# Filling a greasy groove beside a ring of lysines: substitutions in a minibinder

The target is an orphan protein from Gammaproteobacteria, and the sequence used here may be only one domain of it. The chosen site poses a mixed chemical problem. Its centre is greasy and rich in aromatic rings, its rim carries several lysines, and along one side runs a strand whose backbone can pair with a strand from a partner. A binder has to satisfy all three features with one small fold. Structures and outcomes alike are computed by a prediction model; nothing here is measured in an assay.

Target sequence: MATVYCLFFENFMYIGITEDFPFERWSNHFSKKGSFVGAIKKVIPEFDYKVQHIKIISLTLEDEFINGQKELQAIEKSLHNSFDCNPFIKKVGFSVISSTTRTAPRGFNYEAIRKKTDKVRDKIESLF

Starting binder sequence: QLLLEYFKSPNVKNPTPSLTEDGDLKVKFTIVDDDDDDDDDDDERDYTAIVKQNDNVSTYDIYA

Here is the predicted structure of the unmutated complex.
């Protein structure tokens, strides 16, 4: 099972992926040292991770849609690039605070997944 | 539903399902944070999730 998800706090949006049970990854995100908490604190230093109201949108991908973990990571990178180049998320009032700099696969053929990335992006945009 | 299984995690305790007045799935749960450099008293946090599902999309409204 592969999942693409968006975590929201106020107008900030964190885009991620997982192949685990979702709360295995999300419980880490909500921790004091988790990536979601860390990303929010860069823009809201006084953020209190213990008592905040968080929304999640989760998109489950069919098994045959994704060809392995590297392809899922490449889709994550491509989604971030797409939202950077297309200001749709800003137009609907959100700011993306996540990054894939450390997880993007090297030497991957990103053109091969462009249509898959477009399908995922279009689905996410349809939920706004 | 299979949505309750998504709460399985070593760091999630006692996921307890119920229904809201509107019929949505409500899950109360506790998150345990093992990476605590500052204070052990803050390792467990209680949350409530209101969960909705439509096709392959699930939404979670989570609050303490």
């Amino acid at each position: 099972m592969a999942t693409v998800y968006c975590l929201f706090f106020e107008n900030f949006m964190y885009i991620g992926i997982t192949e685990d049970f979702p709360f295995e990854r999300w419980s880490n995100h909500f921790s004091k040292k988790g990536s979601f908490v860390g990303a929010i604190k860069k823009v809201i230093p006084e953020f209190d991770y213990k008592v905040q109201h968080i929304k999640i949108i989760s998109l489950t991908l069919e098994d045959e849609f994704i060809n392995g973990q590297k392809e899922l990571q490449a889709i994550e990178k491509s989604l971030h690039n797409s939202f950077d180049c297309n200001p749709f998320i800003k137009k609907v009032g959100f700011s993306v605070i996540s990054s894939t700099t450390r997880t993007a696969p090297r030497g991957f053929n990103y053109e091969a997944i462009r249509k898959k990335t477009d399908k995922v992006r279009d689905k996410i945009e349809s939920l706004f | 539903q299979l949505l309750l299984e998504y709460f399985k995690s070593p760091n999630v305790k006692n996921p307890t399902p119920s229904l809201t007045e509107d019929g949505d799935l409500k899950v109360k749960f506790t998150i345990v944070d093992d990476d605590d450099d500052d204070d052990d008293d803050d390792d467990e946090r209680d949350y409530t999730a209101i969960v909705k599902q439509n096709d392959n999309v699930s939404t979670y409204d989570i609050y303490a």

In the starting model, binder Tyr6 and Phe7 sit on a helix and Phe29 on a strand, all close to target Phe23. Binder Ile31 lies between target Ser27 and Phe30. The binder's last strand, from about Asn56 to Ile62, pairs backbone to backbone with target residues 54 to 60. A run of aspartates, Asp33 to Asp43, passes near target Lys33 and Lys50. Each variant below is compared with the parent sequence, meaning the best design so far. Substitutions come in pairs, so a result belongs to the pair unless another variant separates the two.

## I31L/D37P

Binder Ile31, on a strand, touches target Ser27 and Phe30. Binder Asp37, in the acidic loop, has no steady partner on the target. What happens when the first becomes leucine and the second proline?

The variant scores level with the parent sequence, which stays in place. Leu31 keeps both of its neighbours, and Pro37 is as idle as the aspartate was. Elsewhere a hydrogen bond from binder Tyr47 to the backbone of target Tyr49 disappears, while Arg45 gains one to the same backbone. Leucine and isoleucine are similar in size and greasiness, which probably explains the tolerance.

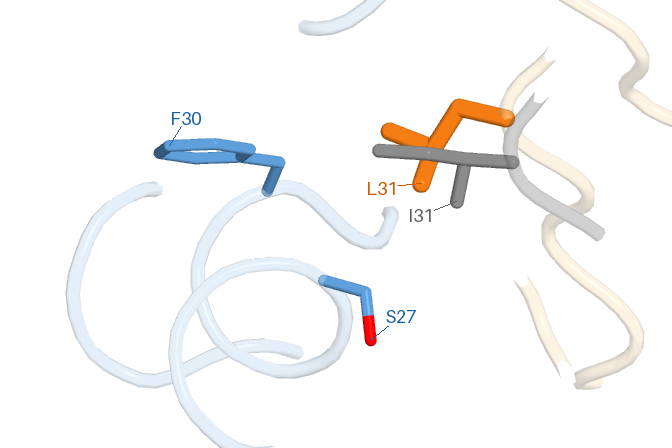
Close-up of I31L, with the old side chain in gray, the new one in orange, and target Ser27 and Phe30 in blue. Only one of the repeated predictions is pictured each time, with dashes for its possible hydrogen bonds; the discussion ignores those that don't recur across predictions.

## D33E/N56L

Binder Asp33 rests against target Ser31 at the start of the acidic loop. Binder Asn56 pairs with target Thr60 through its backbone, and its side chain adds a hydrogen bond to the Thr60 backbone. Does the interface miss that extra bond if Asn56 becomes leucine while Asp33 becomes glutamate?

No change worth the name: the variant scores level, and the parent sequence is kept. Leu56 gives up the side-chain bond but retains the backbone pairing and also touches target Glu62. Glu33 hydrogen-bonds to Ser31 and to the backbone of Lys32. These new polar contacts may offset the lost one.

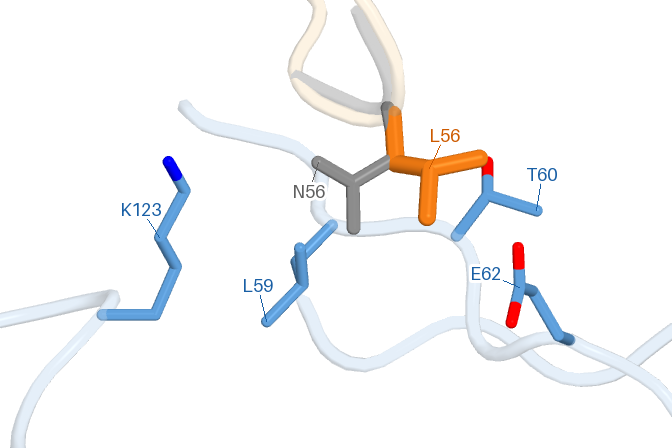
Close-up of N56L, with target Leu59, Thr60, Glu62 and Lys123.

## D35N/I62N

Binder Asp35 forms a salt bridge with target Lys33. Binder Ile62, on the last strand, is surrounded by target Phe23, Phe30 and Ile56, and its backbone pairs with Ile54. Can asparagine serve at both positions?

It scores below the parent sequence, which remains the reference. The whole binder shifts in the model. Asn35 finds no steady partner, and Asn62 leaves its greasy surroundings for a marginal position near target Lys119. The backbone bond between binder Tyr6 and target Phe23 goes too. A polar amide is likely a poor replacement for isoleucine among phenylalanines, though this pair alone cannot separate that from the lost salt bridge.

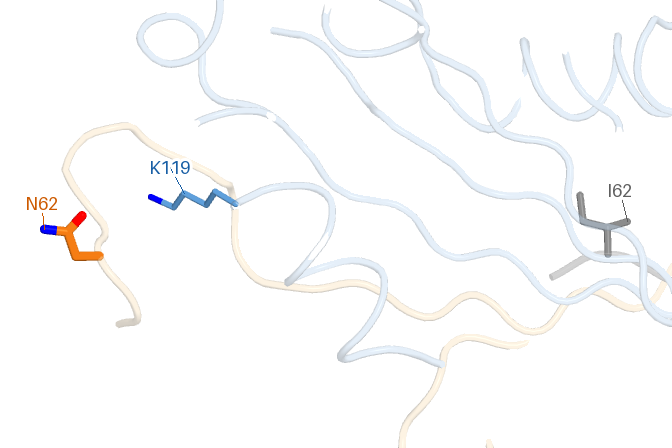
Close-up of I62N, with the old binder laid onto the new pose and target Lys119 shown.

## Y6F/D42Y

Binder Tyr6, on the helix, lies against target Met1 and Pro22 and shares a backbone hydrogen bond with Phe23. Binder Asp42 hovers near target Tyr49 and Lys50. What if Tyr6 loses its hydroxyl and Asp42 becomes a tyrosine?

This variant scores below the parent sequence and is set aside. Phe6 moves onto target Phe23 but loses its earlier contacts, including the backbone bond, and Phe7 and Ser9 lose theirs as well. Tyr42 has no steady partner, even though Tyr47 gains contacts with Val51. Removing a negative charge near Lys50 may contribute; the pair leaves the shares unresolved.

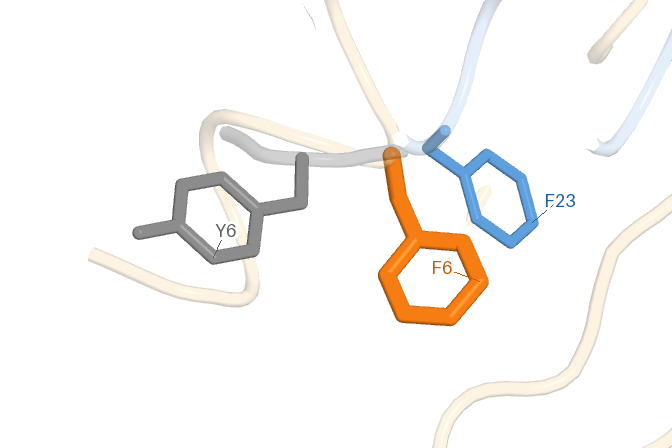
Close-up of Y6F, with the old binder laid onto the new pose and target Phe23 shown.

## Y47Q/A64I

Binder Tyr47, on a strand, hydrogen-bonds to the backbone of target Tyr49. Binder Ala64, the last residue, touches target Val51. Could a glutamine at 47 and a larger greasy residue at 64 do the same work?

The parent sequence survives, because the variant scores below it. Ile64 still meets Val51, but Gln47 has no steady contact, and binder Ile31 loses both Ser27 and Phe30. A new salt bridge from Asp35 to target Lys32 does not make up the difference. Glutamine can hydrogen-bond but lacks an aromatic ring, a plausible reason for the drop.

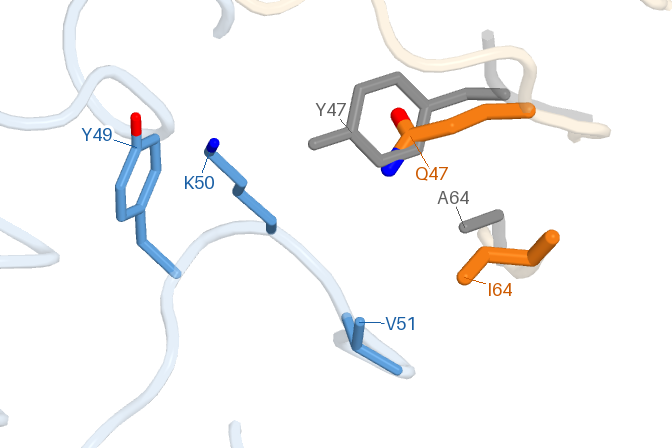
Close-up of A64I and Y47Q, with target Tyr49, Lys50 and Val51.

## F7L/Y63F

Binder Phe7 stacks its bulk against target Phe23, and binder Tyr63 rests on target His53. Is a greasy side chain enough at position 7, and is the hydroxyl needed at 63?

As a pair, these substitutions score below the parent sequence, so neither is carried forward. Leu7 and Phe63 each keep the expected neighbour. The losses lie elsewhere: Tyr6 no longer shares its backbone bond with Phe23, and Ile62 no longer touches Phe23. Leucine has no ring to offer an aromatic partner, which may matter, but the contacts do not say which substitution is responsible.

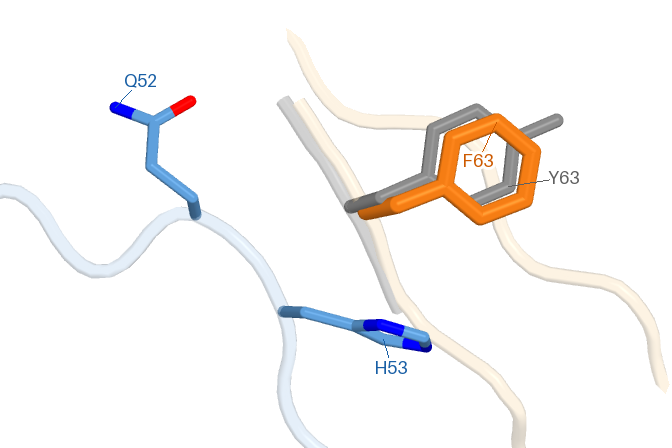
Close-up of Y63F, with target Gln52 and His53.

## P10D/D43N

Binder Pro10, in the loop after the helix, makes only slight contact with target Glu24. Binder Asp43, near the end of the acidic run, touches nothing steadily. Does exchanging these two peripheral residues for aspartate and asparagine register at all?

It does: the variant scores above the parent sequence and replaces it, so Asp10 and Asn43 are carried into everything that follows. Yet Asp10 remains a marginal neighbour of Glu24, and Asn43 is still without a partner. The contacts do not explain the gain, and an acid near a glutamate is not an obvious attraction.

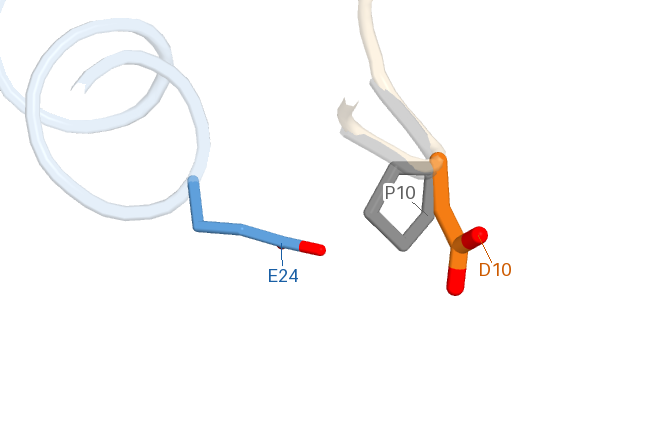
Close-up of P10D, with target Glu24.

## S9N/N56L

Binder Ser9, just after the helix, lies against target Glu24. Asn56 makes the same backbone and side-chain bonds to target Thr60 as before. What follows when Ser9 grows into asparagine and Asn56 becomes leucine again, now in the new parent?

The variant scores far below the parent sequence, which is retained. Asn9 still touches Glu24, and Leu56 behaves as it did earlier, but Tyr6 loses its backbone bond to Phe23. N56L was harmless alongside D33E, so suspicion falls on S9N, with the caution that the parent has since changed. Asparagine's larger size may be unwelcome at this turn.

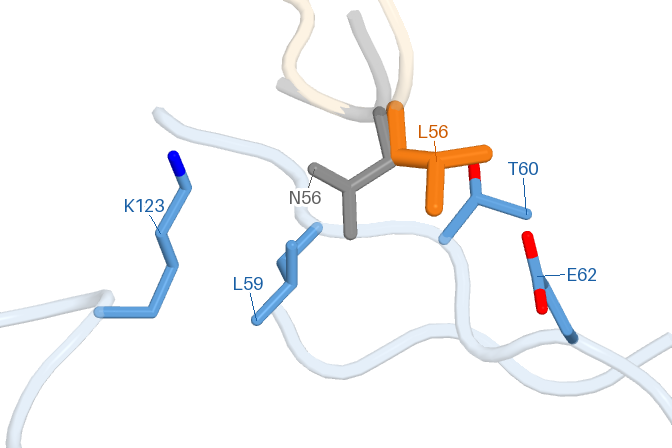
Close-up of N56L, with target Leu59, Thr60, Glu62 and Lys123.

## S9I/Y60V

Ser9 again sits beside target Glu24. Binder Tyr60, on the last strand, touches target Phe23, Trp26 and Ile56, and pairs with Ile56 through its backbone. Can two branched greasy residues take over?

Far below the parent sequence is where this variant scores, and the parent stands. Ile9 actually gains contact with Phe23, but Val60 keeps only Trp26 and the backbone pairing. Tyr6 again loses its backbone bond to Phe23. Valine is smaller than tyrosine and has no ring, so it probably fills the aromatic site poorly; the bulkier residue at 9 may share the blame.

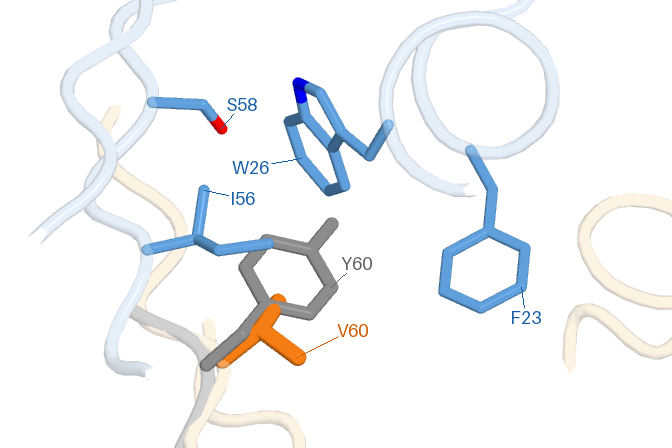
Close-up of Y60V, with target Phe23, Trp26, Ile56 and Ser58.

## F29A/D40Q

Binder Phe29, on a strand, lies against target Phe23. Asp40, in the acidic loop, has no steady contact. How much depends on that one phenylalanine when it becomes alanine and Asp40 becomes glutamine?

The fall is large: the variant scores far below the parent sequence, which is kept. Ala29 touches nothing steadily, and Gln40 is as unengaged as Asp40. Ile31 shifts from target Phe30 towards Phe23, and Tyr60 lets go of Phe23. Alanine is probably too small to fill the space the ring leaves.

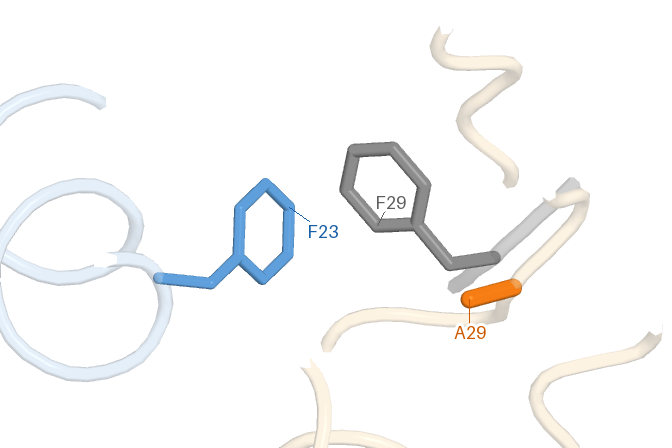
Close-up of F29A, with target Phe23.

## N11D/F29V

Phe29 again covers target Phe23, while binder Asn11, in the loop after the helix, only grazes target Ser27. Would valine, larger than alanine, hold the position, with Asn11 now an aspartate?

Not according to the prediction, which puts the variant below the parent sequence; the parent continues. Val29 also fails to make a steady contact, and Asp11 remains as peripheral as Asn11. A new hydrogen bond from Asp33 to the backbone of target Lys32 does not rescue the pair. Valine, too, is smaller than phenylalanine and lacks its ring, the likeliest reason.

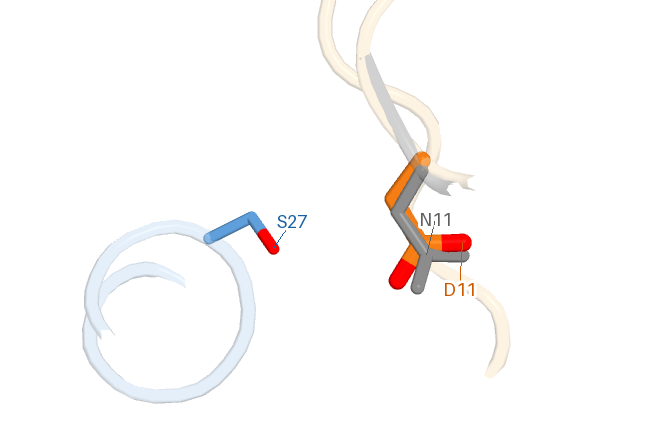
Close-up of N11D, with target Ser27.

## S9A/D42E

Ser9 touches target Glu24, and binder Asp42 lies at the fringe of target Lys50. Here the serine loses its hydroxyl and the aspartate becomes the longer glutamate. Is either detail important?

Apparently neither, as the variant scores level and the parent sequence is unchanged. Ala9 still meets Glu24, Glu42 still lingers near Lys50, and Asn11 gains a hydrogen bond to Ser27. Position 9 stays small and position 42 stays negative, which may be what counts.

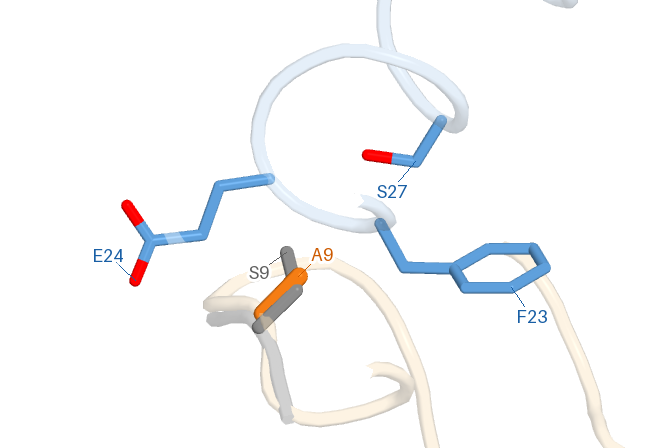
Close-up of S9A, with target Phe23, Glu24 and Ser27.

## K8R/Y60F

Binder Lys8, at the end of the helix, rests on target Phe21. Tyr60 touches target Phe23, Trp26 and Ile56. What changes if arginine replaces lysine and Tyr60 keeps its ring but sheds its hydroxyl?

The variant scores above the parent sequence and takes its place, so Arg8 and Phe60 join Asp10 and Asn43. Arg8 keeps Phe21. Phe60 keeps Trp26 and the backbone pairing, though not its contacts with Phe23 and the Ile56 side chain. Meanwhile Tyr6 reaches Trp26 and hydrogen-bonds to Thr60. A less polar ring plausibly suits greasy surroundings, but the pair does not show how much each substitution gives.

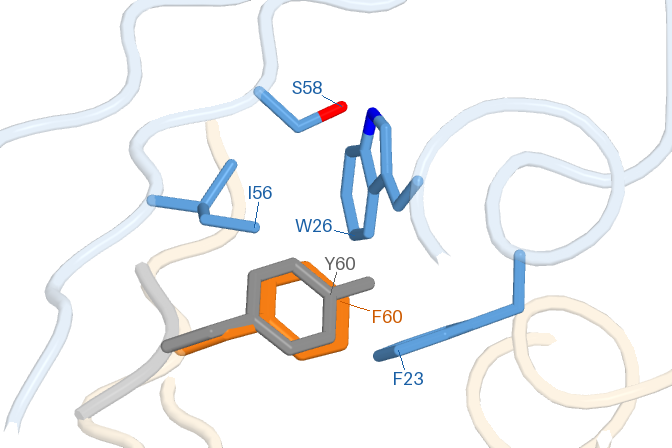
Close-up of Y60F, with target Phe23, Trp26, Ile56 and Ser58.

## D36P/Y47I

In the new parent, binder Asp36 hydrogen-bonds to target Tyr49, and binder Tyr47 lies against target Phe30. Can proline and isoleucine stand in for them?

With both in place the variant scores below the parent sequence, and the parent is kept. Neither new residue has a steady contact. Ser9, Val12 and Ile31 all lose target Phe23, despite a regained salt bridge between Asp35 and Lys33. Isoleucine is greasy but not aromatic, which may be why it fails to replace Tyr47.

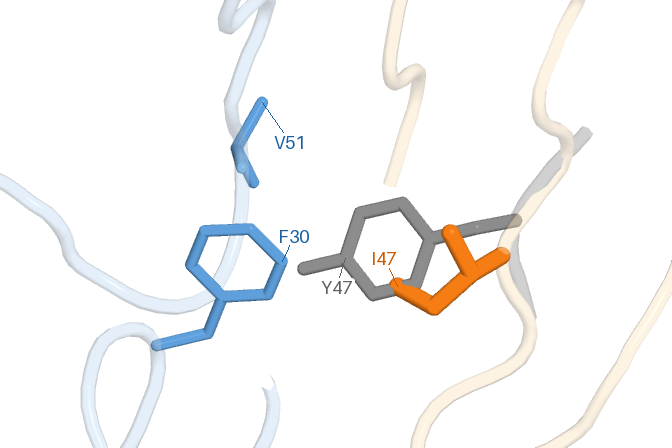
Close-up of Y47I, with target Phe30 and Val51.

## D36A/D61N

Asp36 again bonds to target Tyr49. Binder Asp61, on the last strand, hydrogen-bonds to target His53 and lies against it. Are these polar links essential, if alanine and asparagine replace the two aspartates?

They look dispensable here: the variant scores level, and the parent sequence carries on. Ala36 loses Tyr49, while Asn61 retains the hydrogen bond to His53. A new salt bridge between binder Asp40 and target Lys50 may compensate, since the loop has acids to spare.

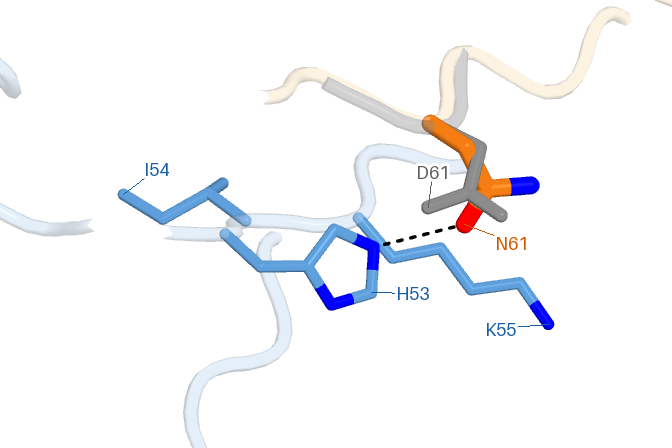
Close-up of D61N, with target His53, Ile54 and Lys55.

## D35V/D36E

Binder Asp35 lies against target Lys33, and Asp36 holds its bond to Tyr49. Does the loop need an acid at 35, and the shorter acid at 36?

Scores are level once more, and the parent sequence is retained. Val35 stays against Lys33 without a charge. Glu36 gives up Tyr49 and comes only loosely near Lys33. The neighbouring aspartates probably keep the loop negative enough.

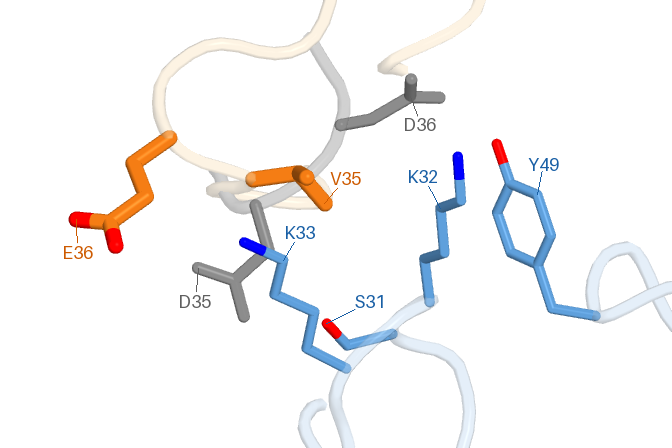
Close-up of D35V and D36E, with target Ser31, Lys32, Lys33 and Tyr49.

## D61E/Y63F

Asp61 bonds to and touches target His53, while binder Tyr63 sits loosely by Gln52 and His53. What do a longer acid and a ring without its hydroxyl do here?

Little overall, for the variant scores level with the parent sequence, which is not replaced. Glu61 keeps the His53 bond and reaches target Lys55, and Phe63 settles against His53. Asp36 loses its bond to Tyr49. Charge at 61 and aromaticity at 63 are both preserved, a likely reason for the tolerance.

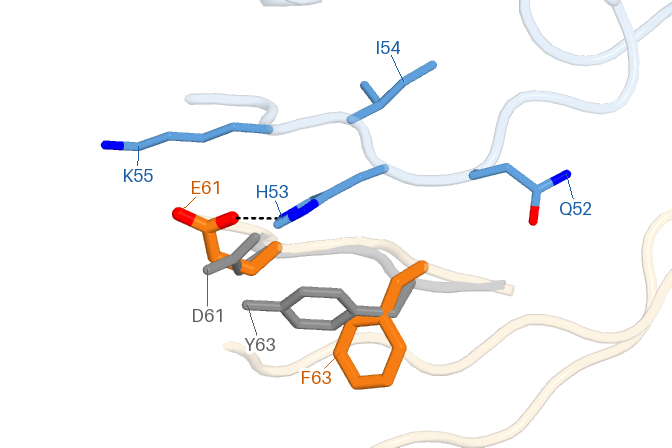
Close-up of D61E and Y63F, with target Gln52, His53, Ile54 and Lys55.

## Y47V/Y63Q

Tyr47 lies against target Phe30, and Tyr63 is loosely placed by Gln52 and His53. Can valine and glutamine replace these two tyrosines?

The variant scores below the parent sequence, so the parent stands. Val47 has no steady contact, whereas Gln63 rests on His53. Ser9, Val12 and Ile31 lose target Phe23, just as they do with Y47I, although Phe60 gains it. Valine's lack of a ring is again the plausible weakness.

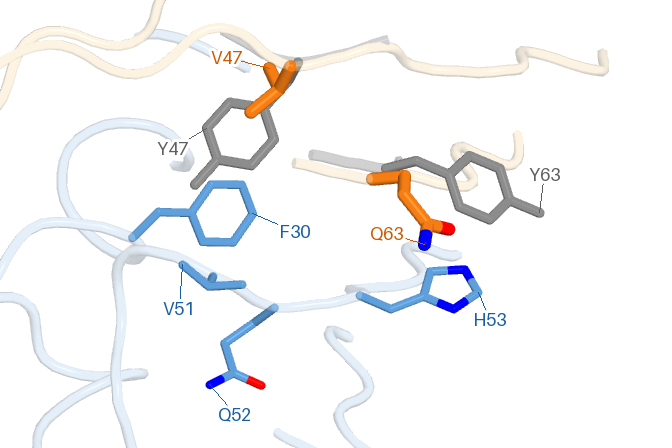
Close-up of Y63Q and Y47V, with target Phe30, Val51, Gln52 and His53.

## The final sequence

The best design overall is the parent sequence that emerged from K8R/Y60F. It differs from the start by K8R, P10D, D43N and Y60F, and it scores far above it.

Final binder sequence: QLLLEYFRSDNVKNPTPSLTEDGDLKVKFTIVDDDDDDDDDDNERDYTAIVKQNDNVSTFDIYA

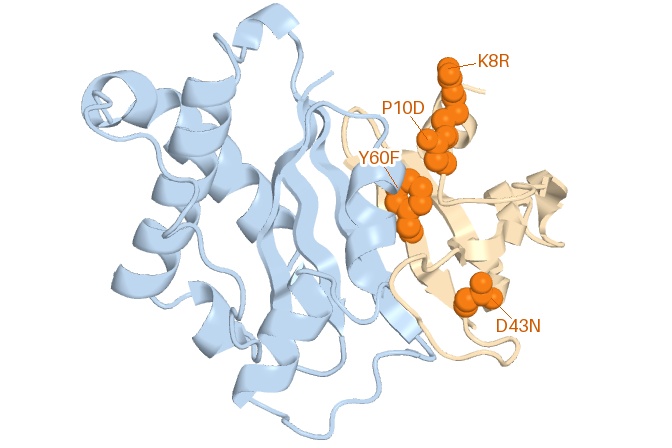
The whole final complex, with the target in pale blue, the binder in pale orange, and the side chains that differ from the start as orange spheres.

## What this target wants from a binder

The predictions favor aromatic side chains facing the greasy centre. Binder Phe29 covers target Phe23, and both smaller replacements score below their parent. Tyr47 is similar: glutamine, isoleucine and valine all appear in losing pairs. At position 60, phenylalanine appears in a winning pair and valine in a losing one, so a ring with little polarity looks best. Phe7 and Tyr6 also seem worth keeping, though each is tested only once, and in company.

Beside these rings, position 31 accepts either isoleucine or leucine. Position 62 seems to want a greasy residue; asparagine there accompanies a shift of the whole binder, though D35N came with it. Position 9, where the helix ends, favors something small: serine and alanine hold, while asparagine and isoleucine appear in pairs that fall far.

The last binder strand should keep its backbone pairing with the target strand. Its outward side chains have more freedom, since position 56 tolerates leucine in one pair, 61 accepts asparagine or glutamate, and 63 accepts phenylalanine in one pair but not in another.

Near the target's lysines, a generally acidic loop is a sensible match, yet no single contact at 35 or 36 appears indispensable. The gain from P10D/D43N remains unexplained by contacts, so it is better kept than turned into a rule. What the predictions advise against is shrinking the central rings, placing polar groups among them, or adding bulk at position 9.